Design review of an antibody Fv against a GntR-type HTH protein

The binder covers a mixed surface of helices, strands and loops on an HTH gntR-type domain-containing protein. The light chain sits mainly over the helices, where charged and aliphatic side chains mingle, and the heavy chain mainly over the strands and neighbouring loops.

Target sequence: MKIIINTSLMVPIYEQIVDQIKMLIRNGELKENDNLPSVRALAKELKISALTVKKAYDNLESEGFTVTVHGKGTYVAATNTELLLEEQKKELEADLEQAIQKGRRCGICDEDIKSLFELILEG

Starting design: VH: QVQLVQSGAEVKKPGASVKVSCKASGYTLANHVMHWVRQAPGQGLEWMGWIFALRDDTNYAQKVQGRVTMTADTSTSTAYMDLRSLRSDDTAVYYCARSTSTYGLDVWGQGTTVTVSS VL: DIVMTQTPLSLSVTPGQPASISCKSSQSVVDSDGFTLLYWYLQKPGQPPQLLIYEVSNRASGVPDRFSGSGSGTDFTLKISRVEAEDVGIYYCMQTAGEHYTFGQGTKVEIK

Folding the sequences together gives this model.
Amino acid sequence: MKIIINTSLMVPIYEQIVDQIKMLIRNGELKENDNLPSVRALAKELKISALTVKKAYDNLESEGFTVTVHGKGTYVAATNTELLLEEQKKELEADLEQAIQKGRRCGICDEDIKSLFELILEG
Amino acid sequence: QVQLVQSGAEVKKPGASVKVSCKASGYTLANHVMHWVRQAPGQGLEWMGWIFALRDDTNYAQKVQGRVTMTADTSTSTAYMDLRSLRSDDTAVYYCARSTSTYGLDVWGQGTTVTVSS
Amino acid sequence: DIVMTQTPLSLSVTPGQPASISCKSSQSVVDSDGFTLLYWYLQKPGQPPQLLIYEVSNRASGVPDRFSGSGSGTDFTLKISRVEAEDVGIYYCMQTAGEHYTFGQGTKVEIK
């Protein structure tokens, strides 16, 4: 498993870890029942605090992507298709919001943004 | 809403077996460890073991090792605890409880009273 | 197995007064990742246990701030700053750091 931390991004490190593990699960590089590195091992590899990795793993577990068993390890959960589709929808919503804000910063009115969106959907 | 609902009370004779069920709703059974904890009348809590259905793995307390089998049916979202060769000191309320890494045993079933008497 | 020893086993408290419960483990309850896996539960009369404190000092959702946990190493404490009638029940510490989970013996808290 390869996780790459970019400290020049405006994204918290724990969130970068969460997003990359979700991507690896979504694209099949991490499969159901695969064992993730321990919190300590990943923290050492990435040269970050164990608390940051624990926060990432706790988020993944709460969202249903992993399960942690004390004394055994952290495993990729039995992820249903609906959970994966919901994550893809959230990514699409974020991308659309970013595009809309870019248009607004360029002085494009909301009606013209809507027209552009409709034209793109027709393509 | 996460919920654990257990089977009803049981009365058994010494030497018999009991199988208690625990139906989970509001989450995927395979994605959490299920624990069984018992409490004899007037006594404290005694952890009996866990089952992790995702890996088909179990861990039993030494006191009940050899007499207990914990299973899970992910298709019905139901965990089971089978205790064999019952003795009078197995009389207790039996709880199922799920765990998370952060909160420990965060959701408990209502309890199942098992009475072992001759 | 890690033995969890609670003191006192019974506690009778005047309403509004503080209460303190000790839990000592026979060995470290720090896991291989460095986290201390010590939990407190309250079992009210006729109910299943409910989580009060996770990982030594963190209150579970809905738990009043009059409950606080502290400790390190093998020595842990649950404090109730002002005992109320609804706090009556049996309090248990529990550890999940060992191969097997274990509870303390319980501390019965009553109003006198």

Binder residues carry H: for the heavy chain or L: for the light chain, and target residues have no prefix. Numbering is sequential along each chain. All structures and outcomes here are computed predictions, untested by experiment. Each step modifies the current lead, initially the starting design, and is compared with it.

Step 1 makes H:A30I in CDR-H1, where the alanine has no consistent target contact. Once it is made, the predicted interaction is about as strong as before, and the lead stands. The isoleucine only grazes A78, probably too lightly to matter.

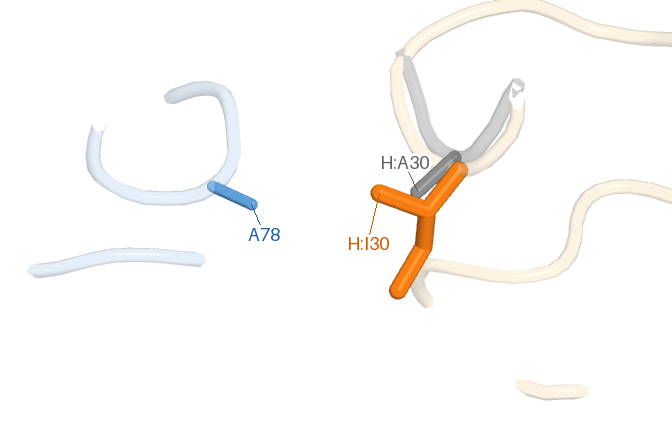
H:A30I is shown beside A78, with the old side chain gray, the new one orange and the target blue. Throughout, dashed lines are the polar contacts of just the one model drawn; only those that persist from model to model count as bonds in the text.

Step 2 combines H:L54V/H:T102V. The CDR-H2 leucine rests against E32 and A78, and the CDR-H3 threonine hydrogen-bonds to D58. Following these substitutions, the modelled complex is far less stable, and both are dropped. The binder cannot be placed reliably, so contacts offer no explanation.

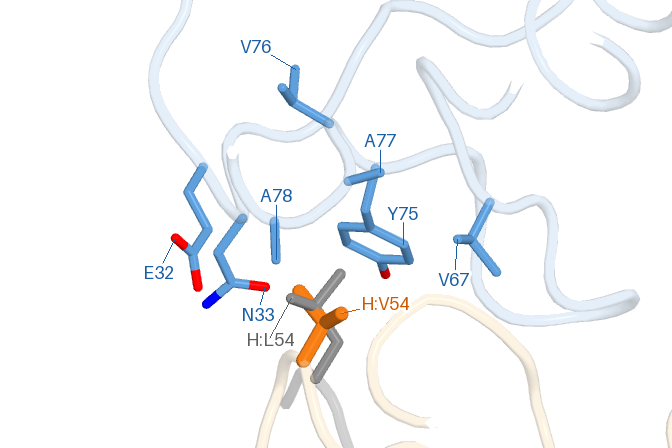
H:L54V is shown among E32, N33, V67, Y75, A77 and A78.

Step 3 makes L:G34A in CDR-L1, where the glycine brushes R40. When it is introduced, predicted binding is essentially no different, and glycine stays. Alanine likewise skims R40, suggesting that a methyl group adds little. Elsewhere, L:T96 loses its hydrogen bond to H70.

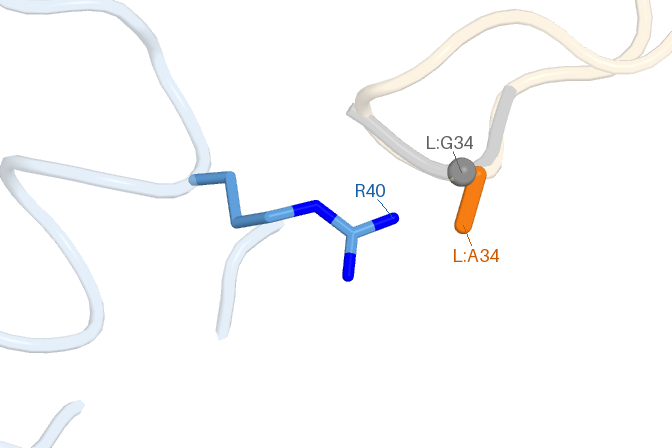
L:G34A is shown beside R40.

Step 4 makes H:S101T/H:T102F in CDR-H3. The serine lies against T68 and hydrogen-bonds to E61 through its side chain and to E61 and H70 through its backbone; the threonine bonds to D58. Once both are replaced, the predicted interaction is severely undermined, and the lead stands. No dependable pose emerges. Added bulk may crowd this polar patch, but neither substitution can be singled out.

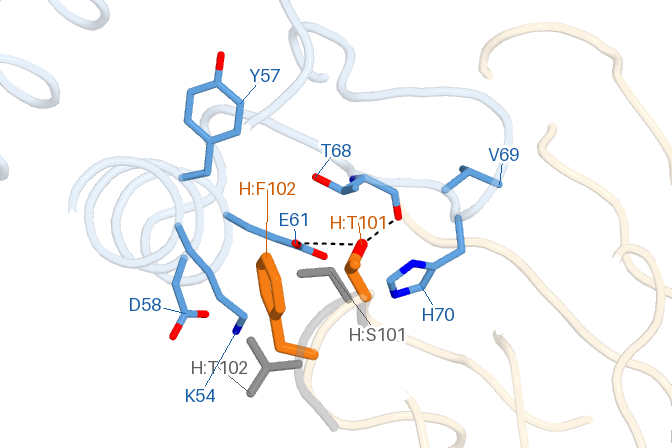
H:S101T/H:T102F is shown with K54, D58, E61, T68 and H70.

Step 5 makes L:T96R in CDR-L3, replacing a threonine hydrogen-bonded to H70. Following the substitution, the computed complex is about equally stable, and threonine stays. Arginine makes only glancing contact with H70, and the H:S101 backbone bond to H70 disappears, so neither bond seems essential.

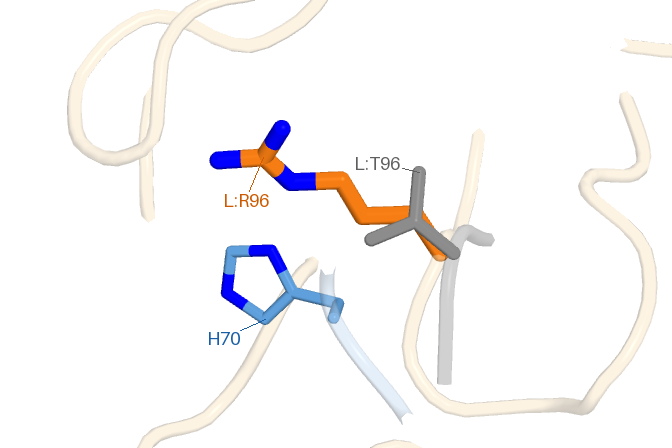
L:T96R is shown beside H70.

Step 6 makes H:S101Q, replacing the serine that engages E61, T68 and H70. When it is introduced, predicted affinity is much the same, and serine stays. Glutamine keeps the backbone bonds, lies against K54 and T68, and hydrogen-bonds to D58, T68 and the K54 backbone. The cost of ordering a longer polar side chain may offset these additions.

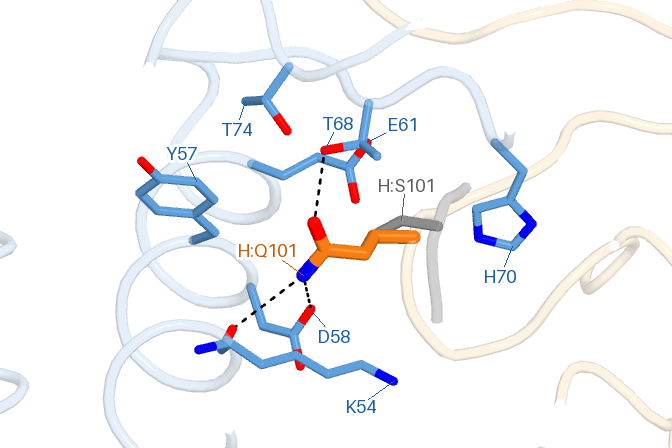
H:S101Q is shown among K54, D58, E61, T68 and H70.

Step 7 pairs H:F52L/L:G34Y. The CDR-H2 phenylalanine covers V67, V69 and Y75 on the strands, while the glycine scarcely reaches R40. Once the pair is made, the predicted interaction is strengthened, and this variant becomes the current lead. Leucine touches only V67, H:V33 eases off V69, and H:R55 loses its bond to the N33 backbone. Tyrosine, however, lies against R40 and hydrogen-bonds to it. That gain plausibly outweighs the losses, although neither substitution is tested alone.

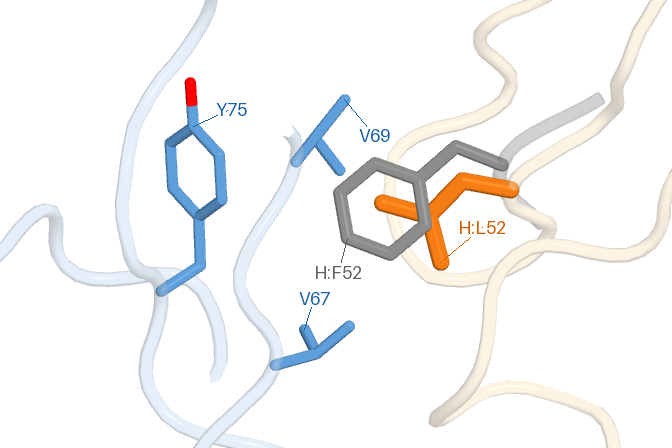
H:F52L is shown with V67, V69 and Y75.

Step 8 makes H:N31F in CDR-H1. The asparagine nestles against loop residues A77 and A78 and hydrogen-bonds to the A78 backbone. Following the substitution, the modelled complex is much less stable, and asparagine stays. Phenylalanine retains only the A77 contact, and its inability to form the hydrogen bond is a likely cause.

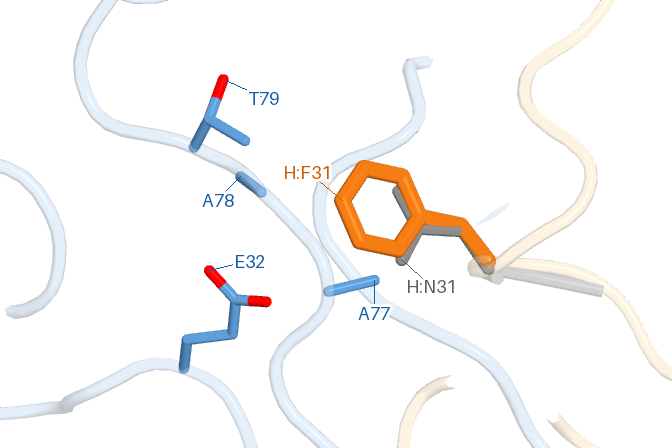
H:N31F is shown with E32, A77, A78 and T79.

Step 9 makes H:L54I, where the leucine now contacts E32, A77 and A78. When it is introduced, the complex is predicted to be weaker, and leucine stays. Isoleucine touches the same residues, so contacts do not explain the loss. Branching near the backbone may fit poorly, which would also be consistent with the valine in step 2.

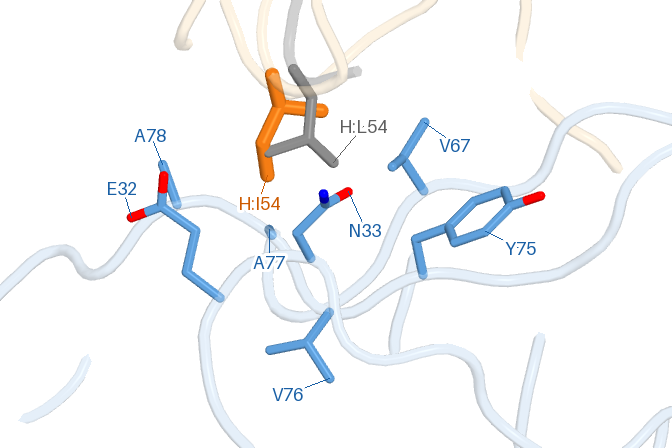
H:L54I is shown among E32, N33, V67, Y75, A77 and A78.

Step 10 combines H:L52V/L:Y101T. The leucine sits on V67, and the CDR-L3 tyrosine grazes H70. Once both are made, the computed interaction is undermined, and neither is kept. Valine meets V69 instead of V67, H:V33 regains V69, and threonine has no lasting target contact. Losing reach at either position could be responsible.

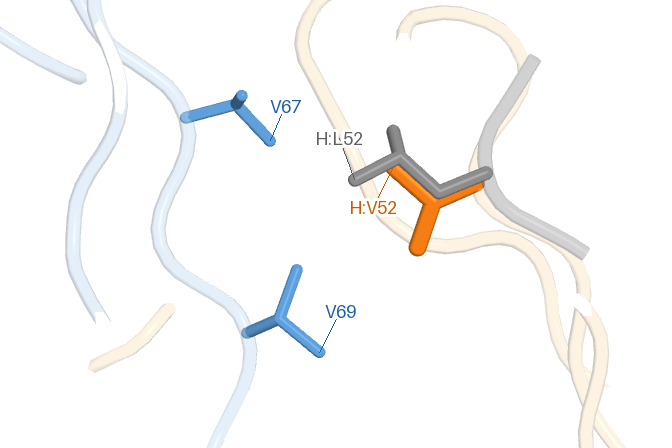
H:L52V is shown with V67 and V69.

Step 11 makes H:N31H/L:Y101S, replacing the asparagine at A77 and A78 and the tyrosine near H70. Following these substitutions, the predicted complex is far less stable, and the lead stands. Histidine keeps only A77 and serine makes no regular contact, though L:D33 settles against R40. As in step 8, the missing A78 backbone bond is a likely factor, but the serine may contribute.

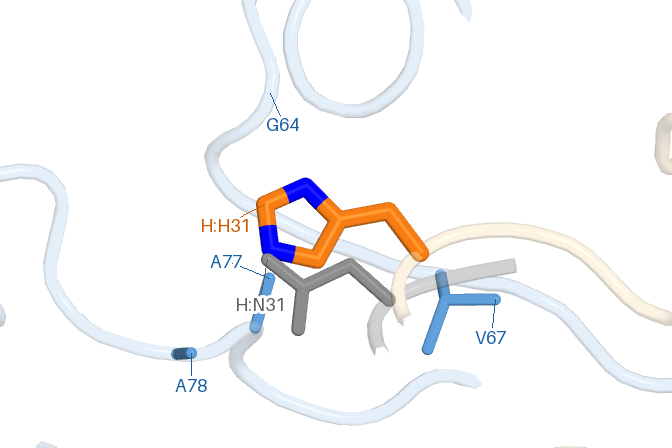
H:N31H is shown with G64, V67, A77 and A78.

Step 12 makes H:T28Q/H:A30I in CDR-H1. The threonine brushes N80, and the alanine has no regular partner. When the pair is introduced, the modelled complex is tighter, and both enter the current lead. Glutamine rests against N80 and isoleucine against A78. Since H:A30I alone is neutral in step 1, on an earlier lead, the gain may come from glutamine or from the two covering this loop together.

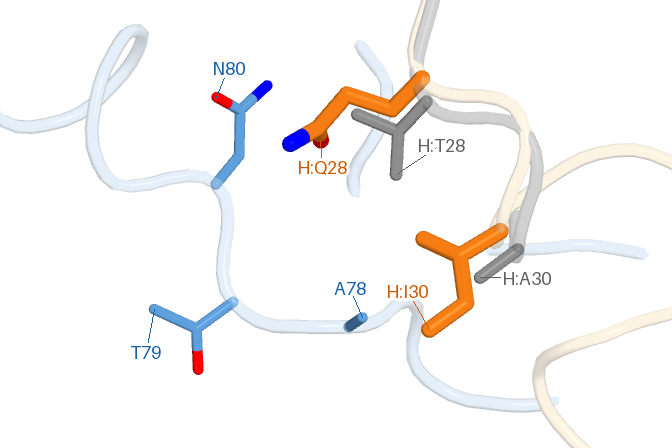
H:T28Q/H:A30I is shown with A78, T79 and N80.

Step 13 combines H:V33I/H:R55D. The CDR-H1 valine lightly touches V69, while the CDR-H2 arginine lies along N33 and Y75 and hydrogen-bonds to N33. Once both are made, the predicted interaction is greatly undermined, and the pair is dropped. The pose is too uncertain to read contacts from. A short acidic side chain may suit the arginine's site poorly, or isoleucine may crowd the strand.

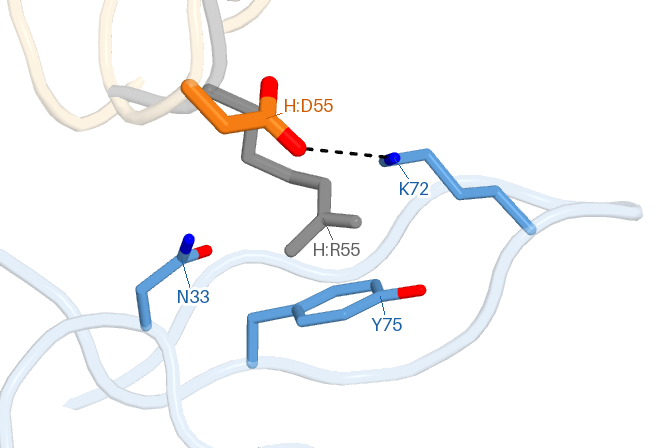
H:R55D is shown with N33, K72 and Y75.

Step 14 makes H:R55A/L:E55Y, replacing that same arginine and the CDR-L2 glutamate salt-bridged to K54. Following these substitutions, the computed complex is less stable, and the lead stands. Alanine hardly reaches N33 and leaves Y75, while tyrosine lies against K54 and hydrogen-bonds to it. New bonds from CDR-H3 to K54 and from L:T96 to H70 apparently cannot make up for the lost packing, the lost charge pair, or both.

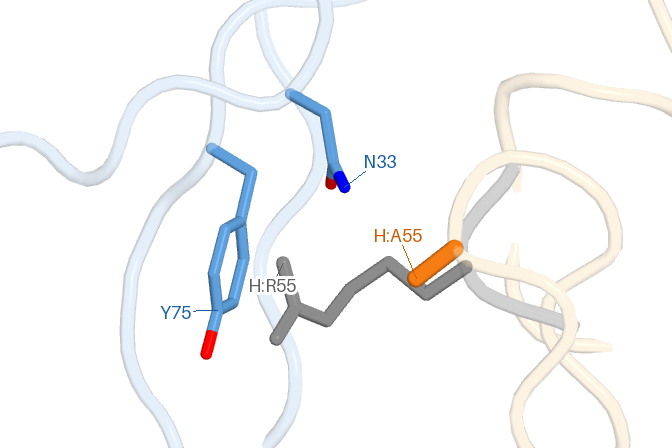
H:R55A is shown with N33 and Y75.

Step 15 pairs H:Q28L/L:D33I. The glutamine contacts N80, and the CDR-L1 aspartate touches V39 and hydrogen-bonds to the R40 backbone. When the pair is introduced, predicted binding is about the same, and neither is kept. Leucine holds N80, but isoleucine disengages. L:Y34 loses R40, L:F35 loses V39 and H:T102 loses its D58 bond, perhaps balanced by H:L54 reaching N33 and V67.

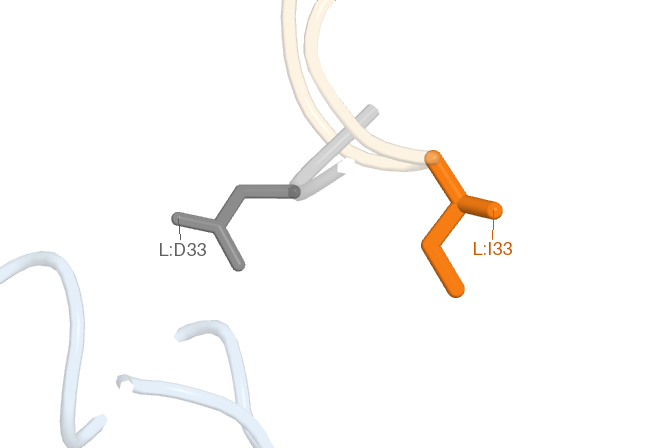
L:D33I is shown with the old binder laid onto the new pose and no target residue close enough to draw.

Step 16 makes H:R55L/L:Y34E. The arginine engages N33 and Y75, and the tyrosine leans on R40. Once both are made, the modelled interaction is roughly preserved, and the lead is unchanged. Leucine still covers N33 and Y75, suggesting that packing matters more than charge here. Glutamate finds no stable partner, but new bonds from H:S101 to D58 and L:T96 to H70 may compensate.

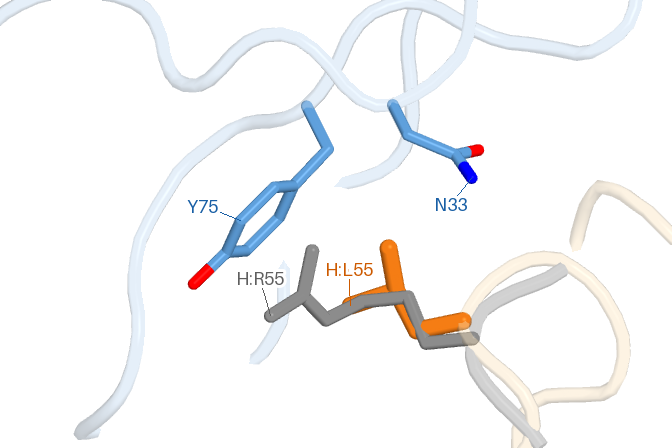
H:R55L is shown with N33 and Y75.

Step 17 makes H:T102K, replacing the threonine hydrogen-bonded to D58. Following the substitution, the predicted complex is more stable, and lysine enters the current lead. It lies against D58, while H:S101 and L:T96 gain hydrogen bonds to H70. H:S101 gives up its side-chain bond to E61 and its packing against H70. A positive charge plausibly suits the helix bearing D58 and E61, although no salt bridge is modelled.

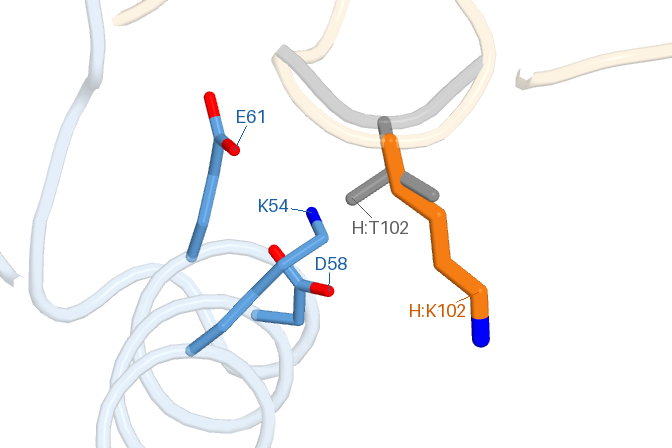
H:T102K is shown with K54, D58 and E61.

The best design of the series carries H:T28Q/H:A30I/H:F52L/H:T102K/L:G34Y. It is predicted to bind far better than the starting design, and its interface is modelled with confidence.

Final design: VH: QVQLVQSGAEVKKPGASVKVSCKASGYQLINHVMHWVRQAPGQGLEWMGWILALRDDTNYAQKVQGRVTMTADTSTSTAYMDLRSLRSDDTAVYYCARSTSKYGLDVWGQGTTVTVSS VL: DIVMTQTPLSLSVTPGQPASISCKSSQSVVDSDYFTLLYWYLQKPGQPPQLLIYEVSNRASGVPDRFSGSGSGTDFTLKISRVEAEDVGIYYCMQTAGEHYTFGQGTKVEIK

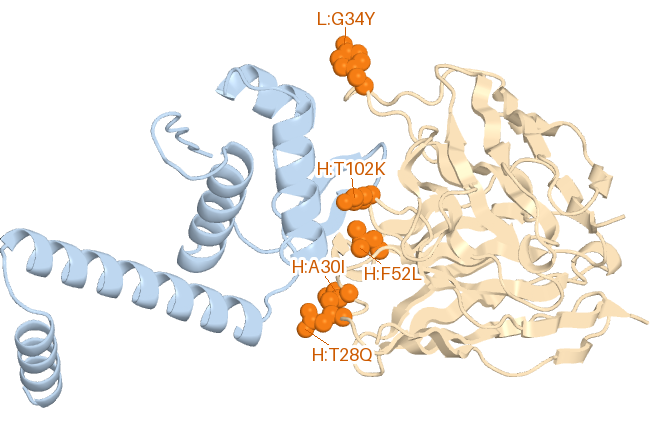
The whole final complex is shown with the target pale blue, the binder pale orange and side chains that differ from the start as orange spheres.

Over the target's strands and loops, the predictions favor asparagine at H:31 for the A78 backbone bond and leucine at H:54 against E32, A77 and A78. They also favor H:Q28 together with H:I30, and a side chain at H:55 large enough to cover N33 and Y75, such as arginine or leucine. At the acidic helix, they favor lysine at H:102 beside serine or glutamine at H:101. Leucine at H:52 on V67 and tyrosine at L:34 on R40 are favored as a pair.

The interface also rests on H:W50 and H:D57 around K72, L:F35 on the helices and L:L37 on H70, none of which is varied, and on the L:E55 salt bridge to K54. The predictions disfavor rings at H:31 and beta-branched residues at H:54. With less certainty, because the evidence comes from paired substitutions, they also disfavor alanine or aspartate at H:55, hydrophobic residues at H:102 and small residues at L:101.